# Reshaping a minibinder against dihydroneopterin aldolase

The target was dihydroneopterin aldolase from Pedobacter: MSETLATVGLNGVKFNAAIGWYPEEQIFKNNFIVDLSVSFKASKPFTEDNLGQSIDYMQLHEICREAFVEEVKLIESVAQKIIDKIIARFPRVQQVTITIKKLSPPVKAQIESVFVSLIYNK

The starting design was a helical minibinder of 86 residues: NPDDVAGLSLAEQDAIIQQARAEDPAALQQMQIIVREFLQANPGISREELERRLPRVIAREMGPNFTPIERRVANIVVRQLAERRQ

In silico complex, binder last:
């Protein structure tokens, strides 16, 4: 018996959200880009054309959207919440990789983005 | 009065902020830094003092290119920061 390690993911998901350390960031908001990869073991080949053998990427998007609604300070907190929701929703998951970029950070430096990346391994 | 933001919902206020950012991202970044530095220099500033001083600081530091939509953003920011004070 062979197993396929499959990955489903989202690239370039955009959010405008009240996430940031400084108080004015809750008002101005920040623009974010999320890249998300979710890996799982598929015990059968993908020959049945059945979403149940995979992970629905629209459910992944929903999890991301829900996490960005909250007013929190740390990008790490959002990333961790997304990971926790994914592993709770999809127990087959072996790895989650999430990168959240904060675009045009409000600093006195010429920086296009800052980012946080978390990797969960079962 | 196009600079007056009284009576706008939070969603309408947010739309103005994001429109201004889309039109001139550097100006919005500058304003955000001005506001942050003001708050850091004045921890515990009262609502009344914030409402009196912050608009003047923003206008001065934004300079002659402080556009009408950016002035509306400044008013929104001042009002919302003031509402979060005691």
């Amino acid at each position: 018996m062979s197993e396929t390690l499959a990955t489903v993911g989202l690239n370039g998901v955009k959010f405008n959200a009240a996430i940031g350390w400084y108080p004015e960031e809750q008002i101005f908001k920040n623009n974010f880009i999320v890249d998300l990869s979710v890996s799982f073991k598929a015990s059968k080949p993908f020959t049945e054309d059945n979403l149940g053998q995979s992970i629905d990427y629209m459910q992944l998007h929903e999890i991301c959207r829900e996490a960005f609604v909250e007013e929190v300070k740390l990008i790490e907190s959002v990333a961790q919440k997304i990971i926790d929701k994914i592993i709770a929703r999809f127990p087959r998951v072996q790895q989650v990789t999430i990168t959240i970029k904060k675009l045009s950070p409000p600093v006195k430096a010429q920086i296009e983005s800052v980012f946080v990346s978390l990797i969960y391994n079962k | 009065n196009p600079d007056d933001v009284a009576g706008l919902s939070l969603a309408e206020q947010d739309a103005i902020i994001q429109q201004a950012r889309a039109e001139d991202p550097a100006a919005l970044q500058q304003m955000q830094i001005i506001v942050r530095e003001f708050l850091q220099a004045n921890p515990g500033i009262s609502r009344e003092e914030l409402e009196r001083r912050l608009p003047r600081v923003i206008a001065r530091e934004m300079g002659p290119n402080f556009t009408p939509i950016e002035r509306r953003v400044a008013n929104i920011v001042v009002r919302q920061l003031a509402e979060r004070r005691q």

The site comprised a short target helix running from E24 to F28, nearby Y22 and K29, strand residues N16, N30 and N31, and the loop from S104 to K108. Binder helices 1, 2 and 4 met around target I27 and F28, with helix 2 also reaching the loop.

All structures and outcomes here were computed, and none has been tested experimentally. Each step was compared with the reference, meaning the best design up to that point. From here on, residues belong to the binder unless marked as the target's.

## Step 1: D14A/V35K/V73W

If I had to sum up the prediction for D14A/V35K/V73W, it would be "far worse". The variant could not be placed reliably on the target, so only the old contacts offered clues. Alanine could not replace the salt bridge from D14 to target K29. V35 had rested against target E24 and F28, and V73 had grazed that same ring, so a charge and a bulky indole may have fitted poorly there.

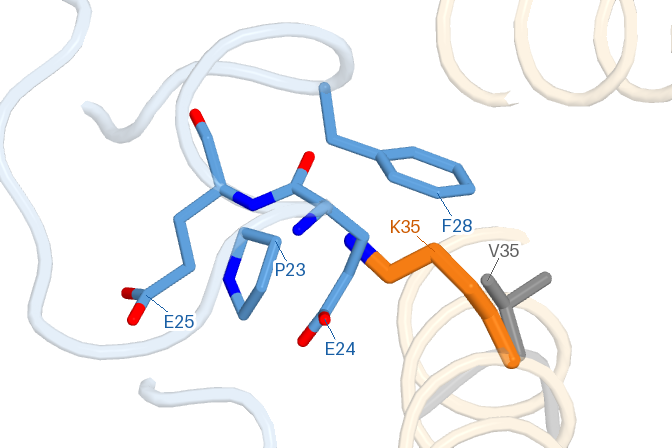
V35K near target E24 and F28, with the variant laid onto the earlier pose; old side chains are gray, new ones orange and target residues blue. Here and below, any dashes link polar atoms that lie close in one sampled model; the text counts only contacts that most of the models share.

## Step 2: R36D/E37D/R84N

Scoring R36D/E37D/R84N suggested poorer binding. On helix 2, R36 had lain against target Y22 and E24 and hydrogen-bonded to the backbone of target P106. Aspartate kept only the contact with target E24, bringing two negative charges together, a plausible source of the penalty. D37 preserved the salt bridge to target K108, and position 84 had been only marginally involved.

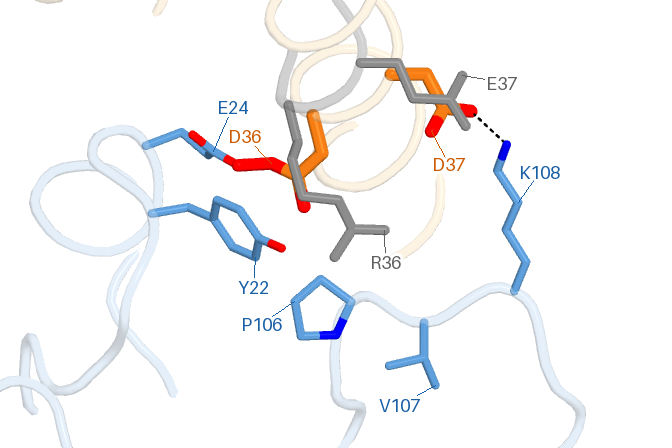
R36D/E37D with target Y22, E24, P106 and K108.

## Step 3: Q29N/E70M

In the modelled complex, Q29N/E70M bound more favorably than the reference and took its place. The shorter N29 gave up hydrogen bonds to the backbone of target P105 and V107 and settled against target P106. Position 70, on helix 4, had no lasting contact as either glutamate or methionine. These contacts did not readily explain the gain.

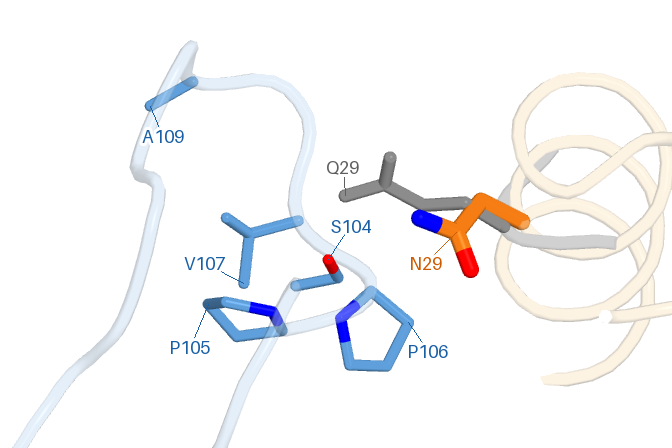
Q29N beside the target loop around P105, P106 and V107.

## Step 4: P2L/L28F/N29Q

The computed verdict on P2L/L28F/N29Q was stabilizing for binding, and it became the reference, carrying E70M along. Binder F28 lay against target F28, as leucine had, perhaps gaining from a broader aromatic surface. The restored Q29 hydrogen-bonded to the backbone of target P105, while position 2 stayed clear of the interface. No substitution could be credited alone.

In this reference, L81 also touched target E24. R36 had lost its backbone hydrogen bond, but formed salt bridges with target E24 and E25.

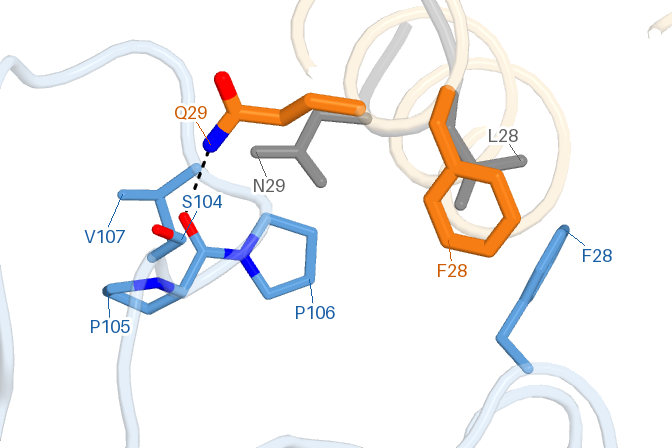
L28F and N29Q with target F28 and the S104 to V107 loop.

## Step 5: I17Y/Q32F/R84M

When I17Y/Q32F/R84M went into the binder, predicted affinity fell sharply. F32 spread beyond glutamine's partners, target F28 and P106, to reach target E24, E25 and N30. Meanwhile Y17 lost touch with target F28, and M84 moved from target Q26 to I27. Q18's hydrogen bond to the target backbone and R36's salt bridge to target E25 also disappeared. The new ring at 32 may have crowded a polar patch at its neighbors' expense.

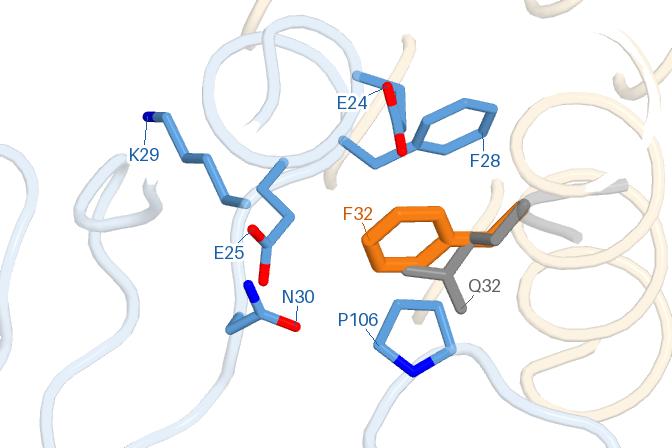
Q32F among target E24, E25, F28, N30 and P106.

## Step 6: Q29E/Q32K/L81E

My short summary of the forecast for Q29E/Q32K/L81E would be "much worse". E29 still touched target P105, but glutamate lacks the amide hydrogens that can bond to a backbone carbonyl. K32 lost target P106, and I33 came away from target P106 and V107. E81 put a charge against hydrophobic target I27. These charges probably suited their surroundings less well than the neutral groups they replaced.

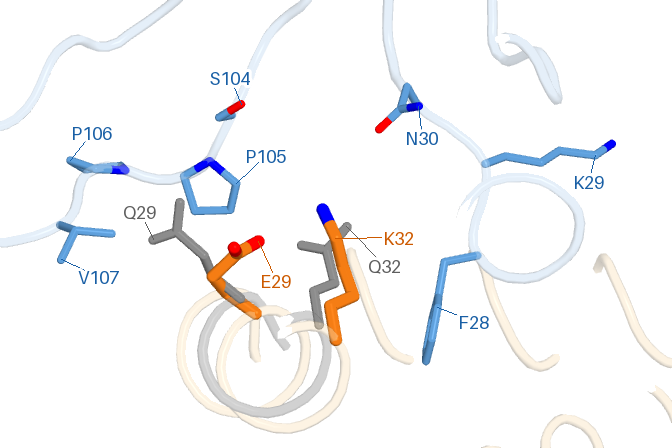
Q29E/Q32K near target F28, P105 and P106.

## Step 7: Q29L/M31F/Q40E

Scores for Q29L/M31F/Q40E pointed to weaker binding. L29 traded the backbone hydrogen bond for nonpolar contact with target P106, F31 met target F28 as methionine had, and position 40 still only brushed target Y22. On helix 1, however, I17 lost both target I27 and F28. The stiffer ring at 31 might have disturbed that cluster, though it was not tested alone.

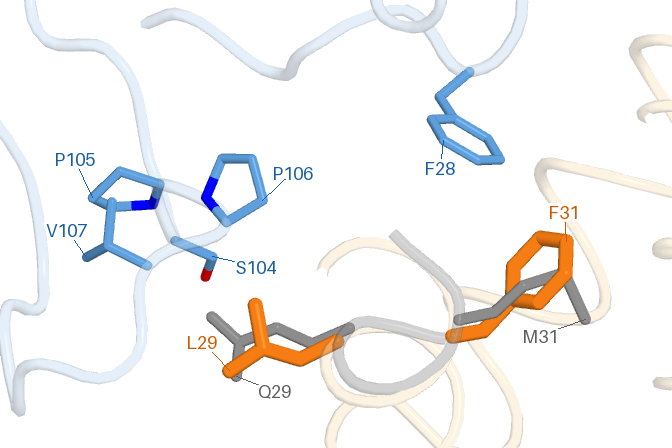
Q29L/M31F with target F28, P105 and P106.

## Step 8: I17L/R36I/V77L

The I17L/R36I/V77L variant was modelled as binding less favorably than the reference. I36 touched target Y22, E24, F28 and P106, but could not form arginine's salt bridges. L77 added contact with target I27, while L17 and M31 both lost target F28. Extra hydrophobic contact apparently did not make up for the missing charge pairs and the altered fit around the ring.

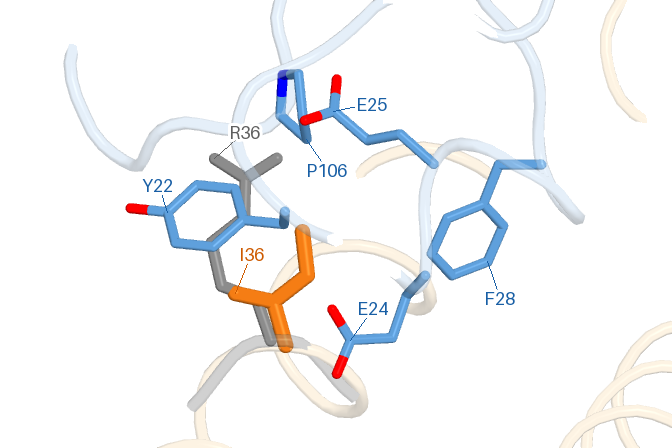
R36I with target Y22, E24, E25, F28 and P106.

## Step 9: M31F/I33Y/R36K

For M31F/I33Y/R36K, the predicted verdict was strongly destabilizing for binding. K36 kept the positive charge but bonded to the backbone of target P106 instead of pairing with target E24 and E25. F31 stayed on target F28. Y33 and Q32 both lost target P106, and E37 lost its salt bridge to target K108. Tyrosine may have been too large to sit against the loop as isoleucine had.

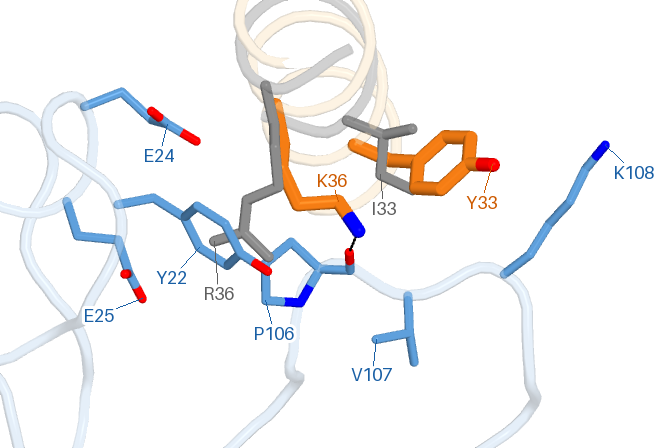
I33Y/R36K with target E24, E25 and P106 to K108.

## Step 10: Q29H/M31Q/Q32N

With Q29H/M31Q/Q32N in the binder, predicted affinity held roughly steady, and the reference stayed. H29 lay against target P106 and hydrogen-bonded to the backbone of target V107 rather than P105. N32 kept both of glutamine's partners. Q31 only grazed target F28, but V73 closed in on the ring. Modest, uncharged polar replacements seemed able to do comparable work at 29 and 32.

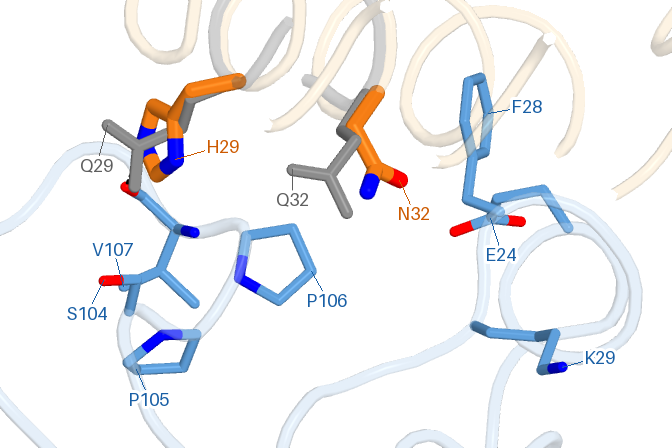
Q29H/Q32N near target F28, P106 and V107.

## Step 11: Q18S/R21K/R84S

In a word, the prediction for Q18S/R21K/R84S was "worse". Q18 had hydrogen-bonded to target N16 and the backbone of target F28, and R21 to the backbone of target F28 and K29. Serine was apparently too short, and lysine, lacking arginine's broad fan of hydrogen-bond donors, merely brushed target N31. S84 also let go of target Q26. The loss of helix 1's hydrogen bonds seemed the likeliest cause.

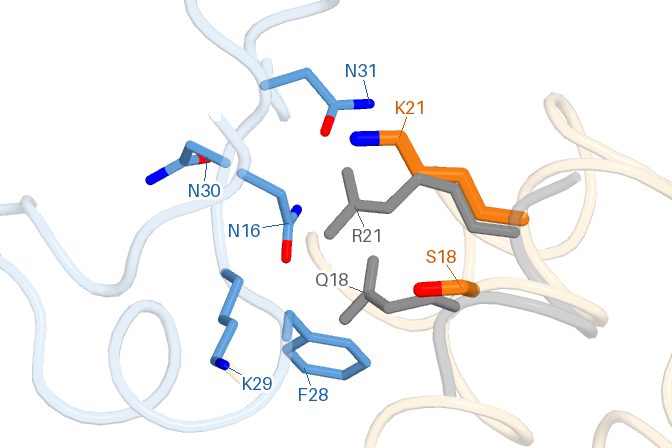
Q18S/R21K with target N16, F28, K29 and N31.

## Step 12: Q13K/M31Q

Scoring Q13K/M31Q suggested essentially unchanged binding, so it was not carried forward. Position 13 made no sustained contact before or after. Q31 again drew back from target F28 while V73 moved against it, and L81 picked up target P23. Methionine's contact with the ring appeared dispensable.

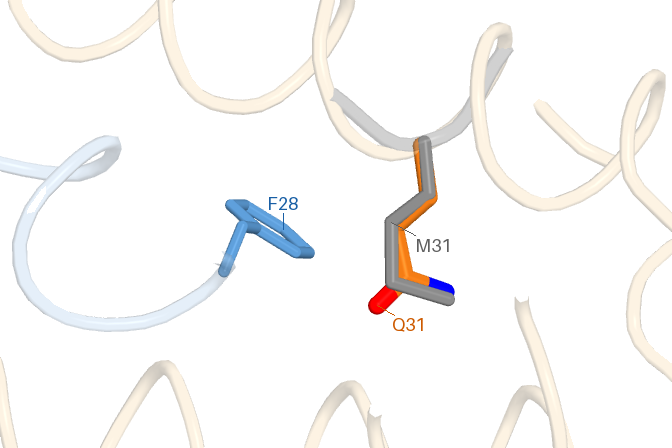
M31Q beside target F28.

## Step 13: R21W/Q29M/E37Y

In the computed complex, R21W/Q29M/E37Y bound far less favorably than the reference. W21 lay against target N31 and L103 without arginine's backbone hydrogen bonds, and Q18 lost its own bond to target F28. M29 swapped a hydrogen bond for contact with target P106, and Y37 touched target K108 with no charge to pair with it. Each substitution replaced a specific polar interaction with simple packing, which probably explained the drop.

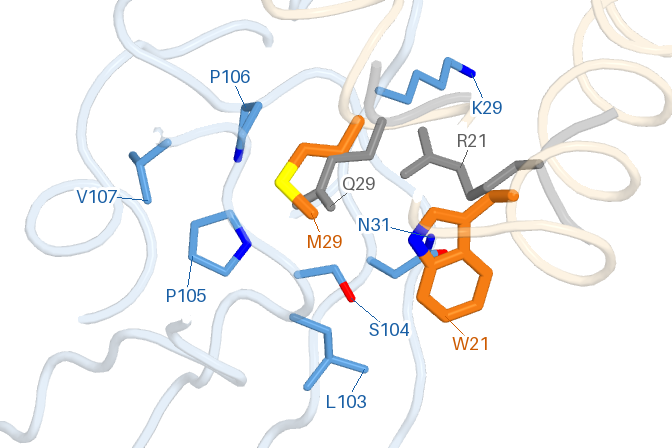
R21W/Q29M with target K29, N31, L103 and P106.

## Step 14: R21Y/Q29I/V77Y

The modelled verdict on R21Y/Q29I/V77Y was severely destabilizing for binding. No trustworthy arrangement of the complex emerged, leaving the new contacts unknown. The substitutions removed the side chains that had bonded to the target backbone at F28, K29 and P105. They also put a large ring where the small V77 had met target F28, which may have caused crowding.

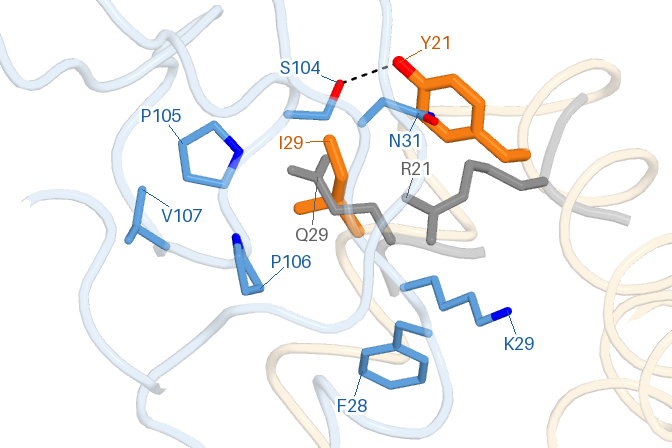
R21Y/Q29I with target F28, K29, N31 and P105.

## Step 15: E37F/V77E/L81D

Putting E37F/V77E/L81D into the binder lowered predicted affinity steeply. F37 lost target K108 altogether. On helix 4, E77 and D81 set negative charges against target F28 and I27, where shedding water would likely be costly. The binder shifted position: Q80 gained a hydrogen bond to target K29, but I17 left target I27 and F28, and Q18 lost its bond to target N16.

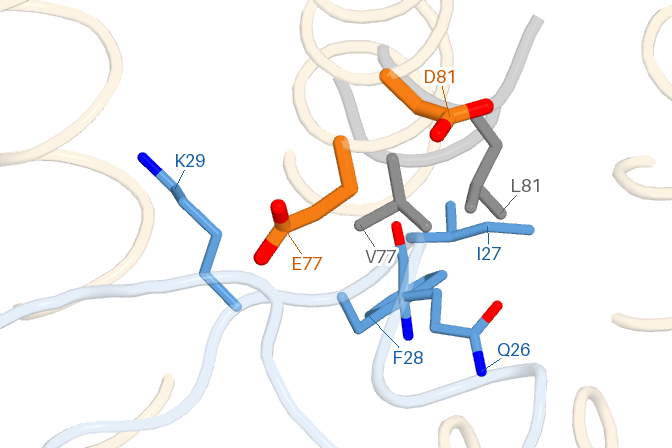
V77E/L81D near target I27 and F28, with the old binder laid onto the new pose.

## Step 16: D14N/I17L/L39F

One word for the computed result of D14N/I17L/L39F would be "worse". N14 still touched target K29 and gained a hydrogen bond to target N16, but the salt bridge was gone. As in step 8, L17 kept target I27 and lost target F28, hinting that isoleucine's branching fitted better. F39 lost leucine's faint contact with target E24. A new salt bridge from R84 to target E71 apparently did not compensate.

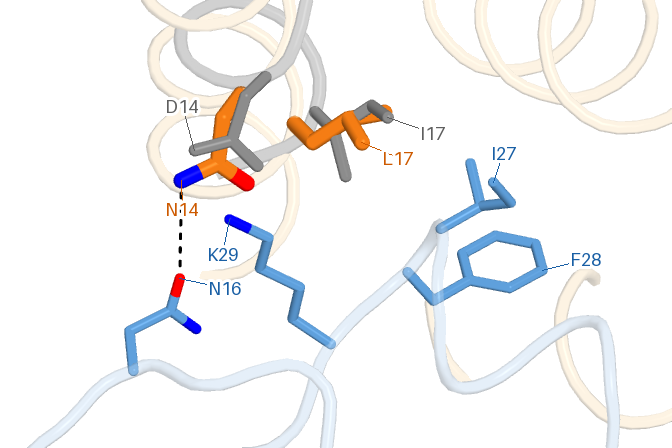
D14N/I17L with target N16, I27, F28 and K29.

## Step 17: V35W/V77G

Scoring V35W/V77G indicated poorer binding. W35 kept valine's partners, target E24 and F28, but Q32 lost target F28, and R36 and L81 no longer lay against target E24. G77, with no side chain, hardly reached target I27 or F28. Tryptophan may have displaced its neighbors, while glycine may have left a gap and loosened helix 4.

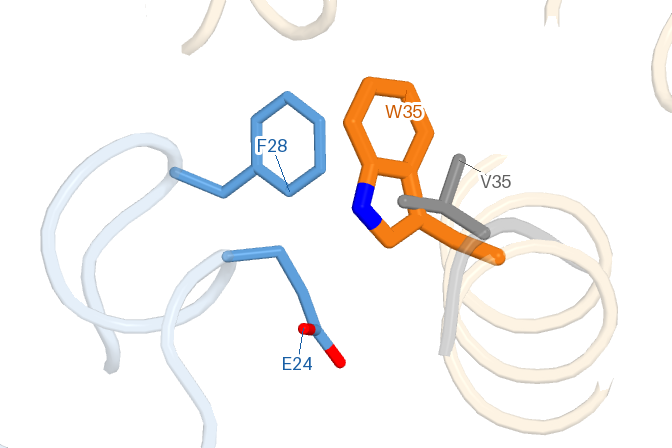
V35W against target E24 and F28.

## Step 18: M31Q/I69L

In the model, M31Q/I69L bound about as favorably as the reference, which was retained. Position 69 stayed away from the target, and Q31 again made only glancing contact with target F28. This time V73 gained no contact with the ring, suggesting that the tolerance for glutamine did not depend on it.

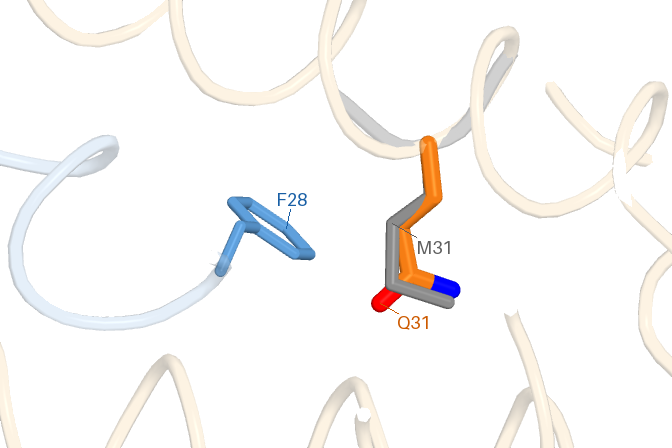
M31Q next to target F28.

## Step 19: A11E/M31Q

The predicted verdict on A11E/M31Q was neutral for binding, and it was not adopted. Neither alanine nor glutamate at 11 engaged the target. Q31 eased off target F28 and V73 met it. L81 lost target E24, as it had in the neutral steps 10 and 18, so that contact seemed minor.

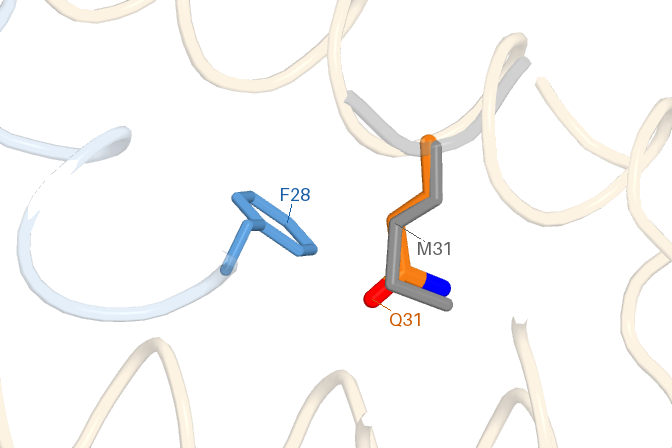
M31Q and the ring of target F28.

## The final design

The best design overall came from step 4. It differed from the start by P2L/L28F/E70M and was predicted to bind better, with a confidently modelled interface.

Its sequence was: NLDDVAGLSLAEQDAIIQQARAEDPAAFQQMQIIVREFLQANPGISREELERRLPRVIAREMGPNFTPIMRRVANIVVRQLAERRQ

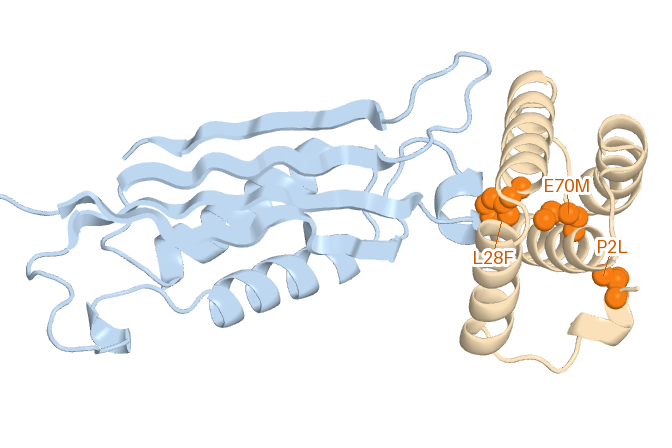
The whole final complex, with the target pale blue, the binder pale orange and the side chains that differ from the start as orange spheres.

## What this target wants

The predictions favored a close-fitting, largely hydrophobic pocket around target I27 and F28, built from binder I17, F28, V35, V77 and L81. Variants with charges at 35, 77 or 81, or large rings at 17, 35 or 77, all fared worse. Position 31 accepted glutamine without predicted gain or loss.

Around that pocket, the predictions favored specific polar partners: D14 for target K29, Q18 and R21 for target N16 and the F28 to K29 backbone, an acid at 37 for target K108, and R36 for target E24 and E25. Against the target's P105 to K108 loop, they favored isoleucine at 33 and uncharged polar side chains at 29 and 32.

Substitutions always came in groups, so these preferences remain inferences. The changes to avoid, on these predictions, were bringing an acid up to target E24, burying charge against target I27 and F28, and trading the polar anchors for hydrophobic bulk.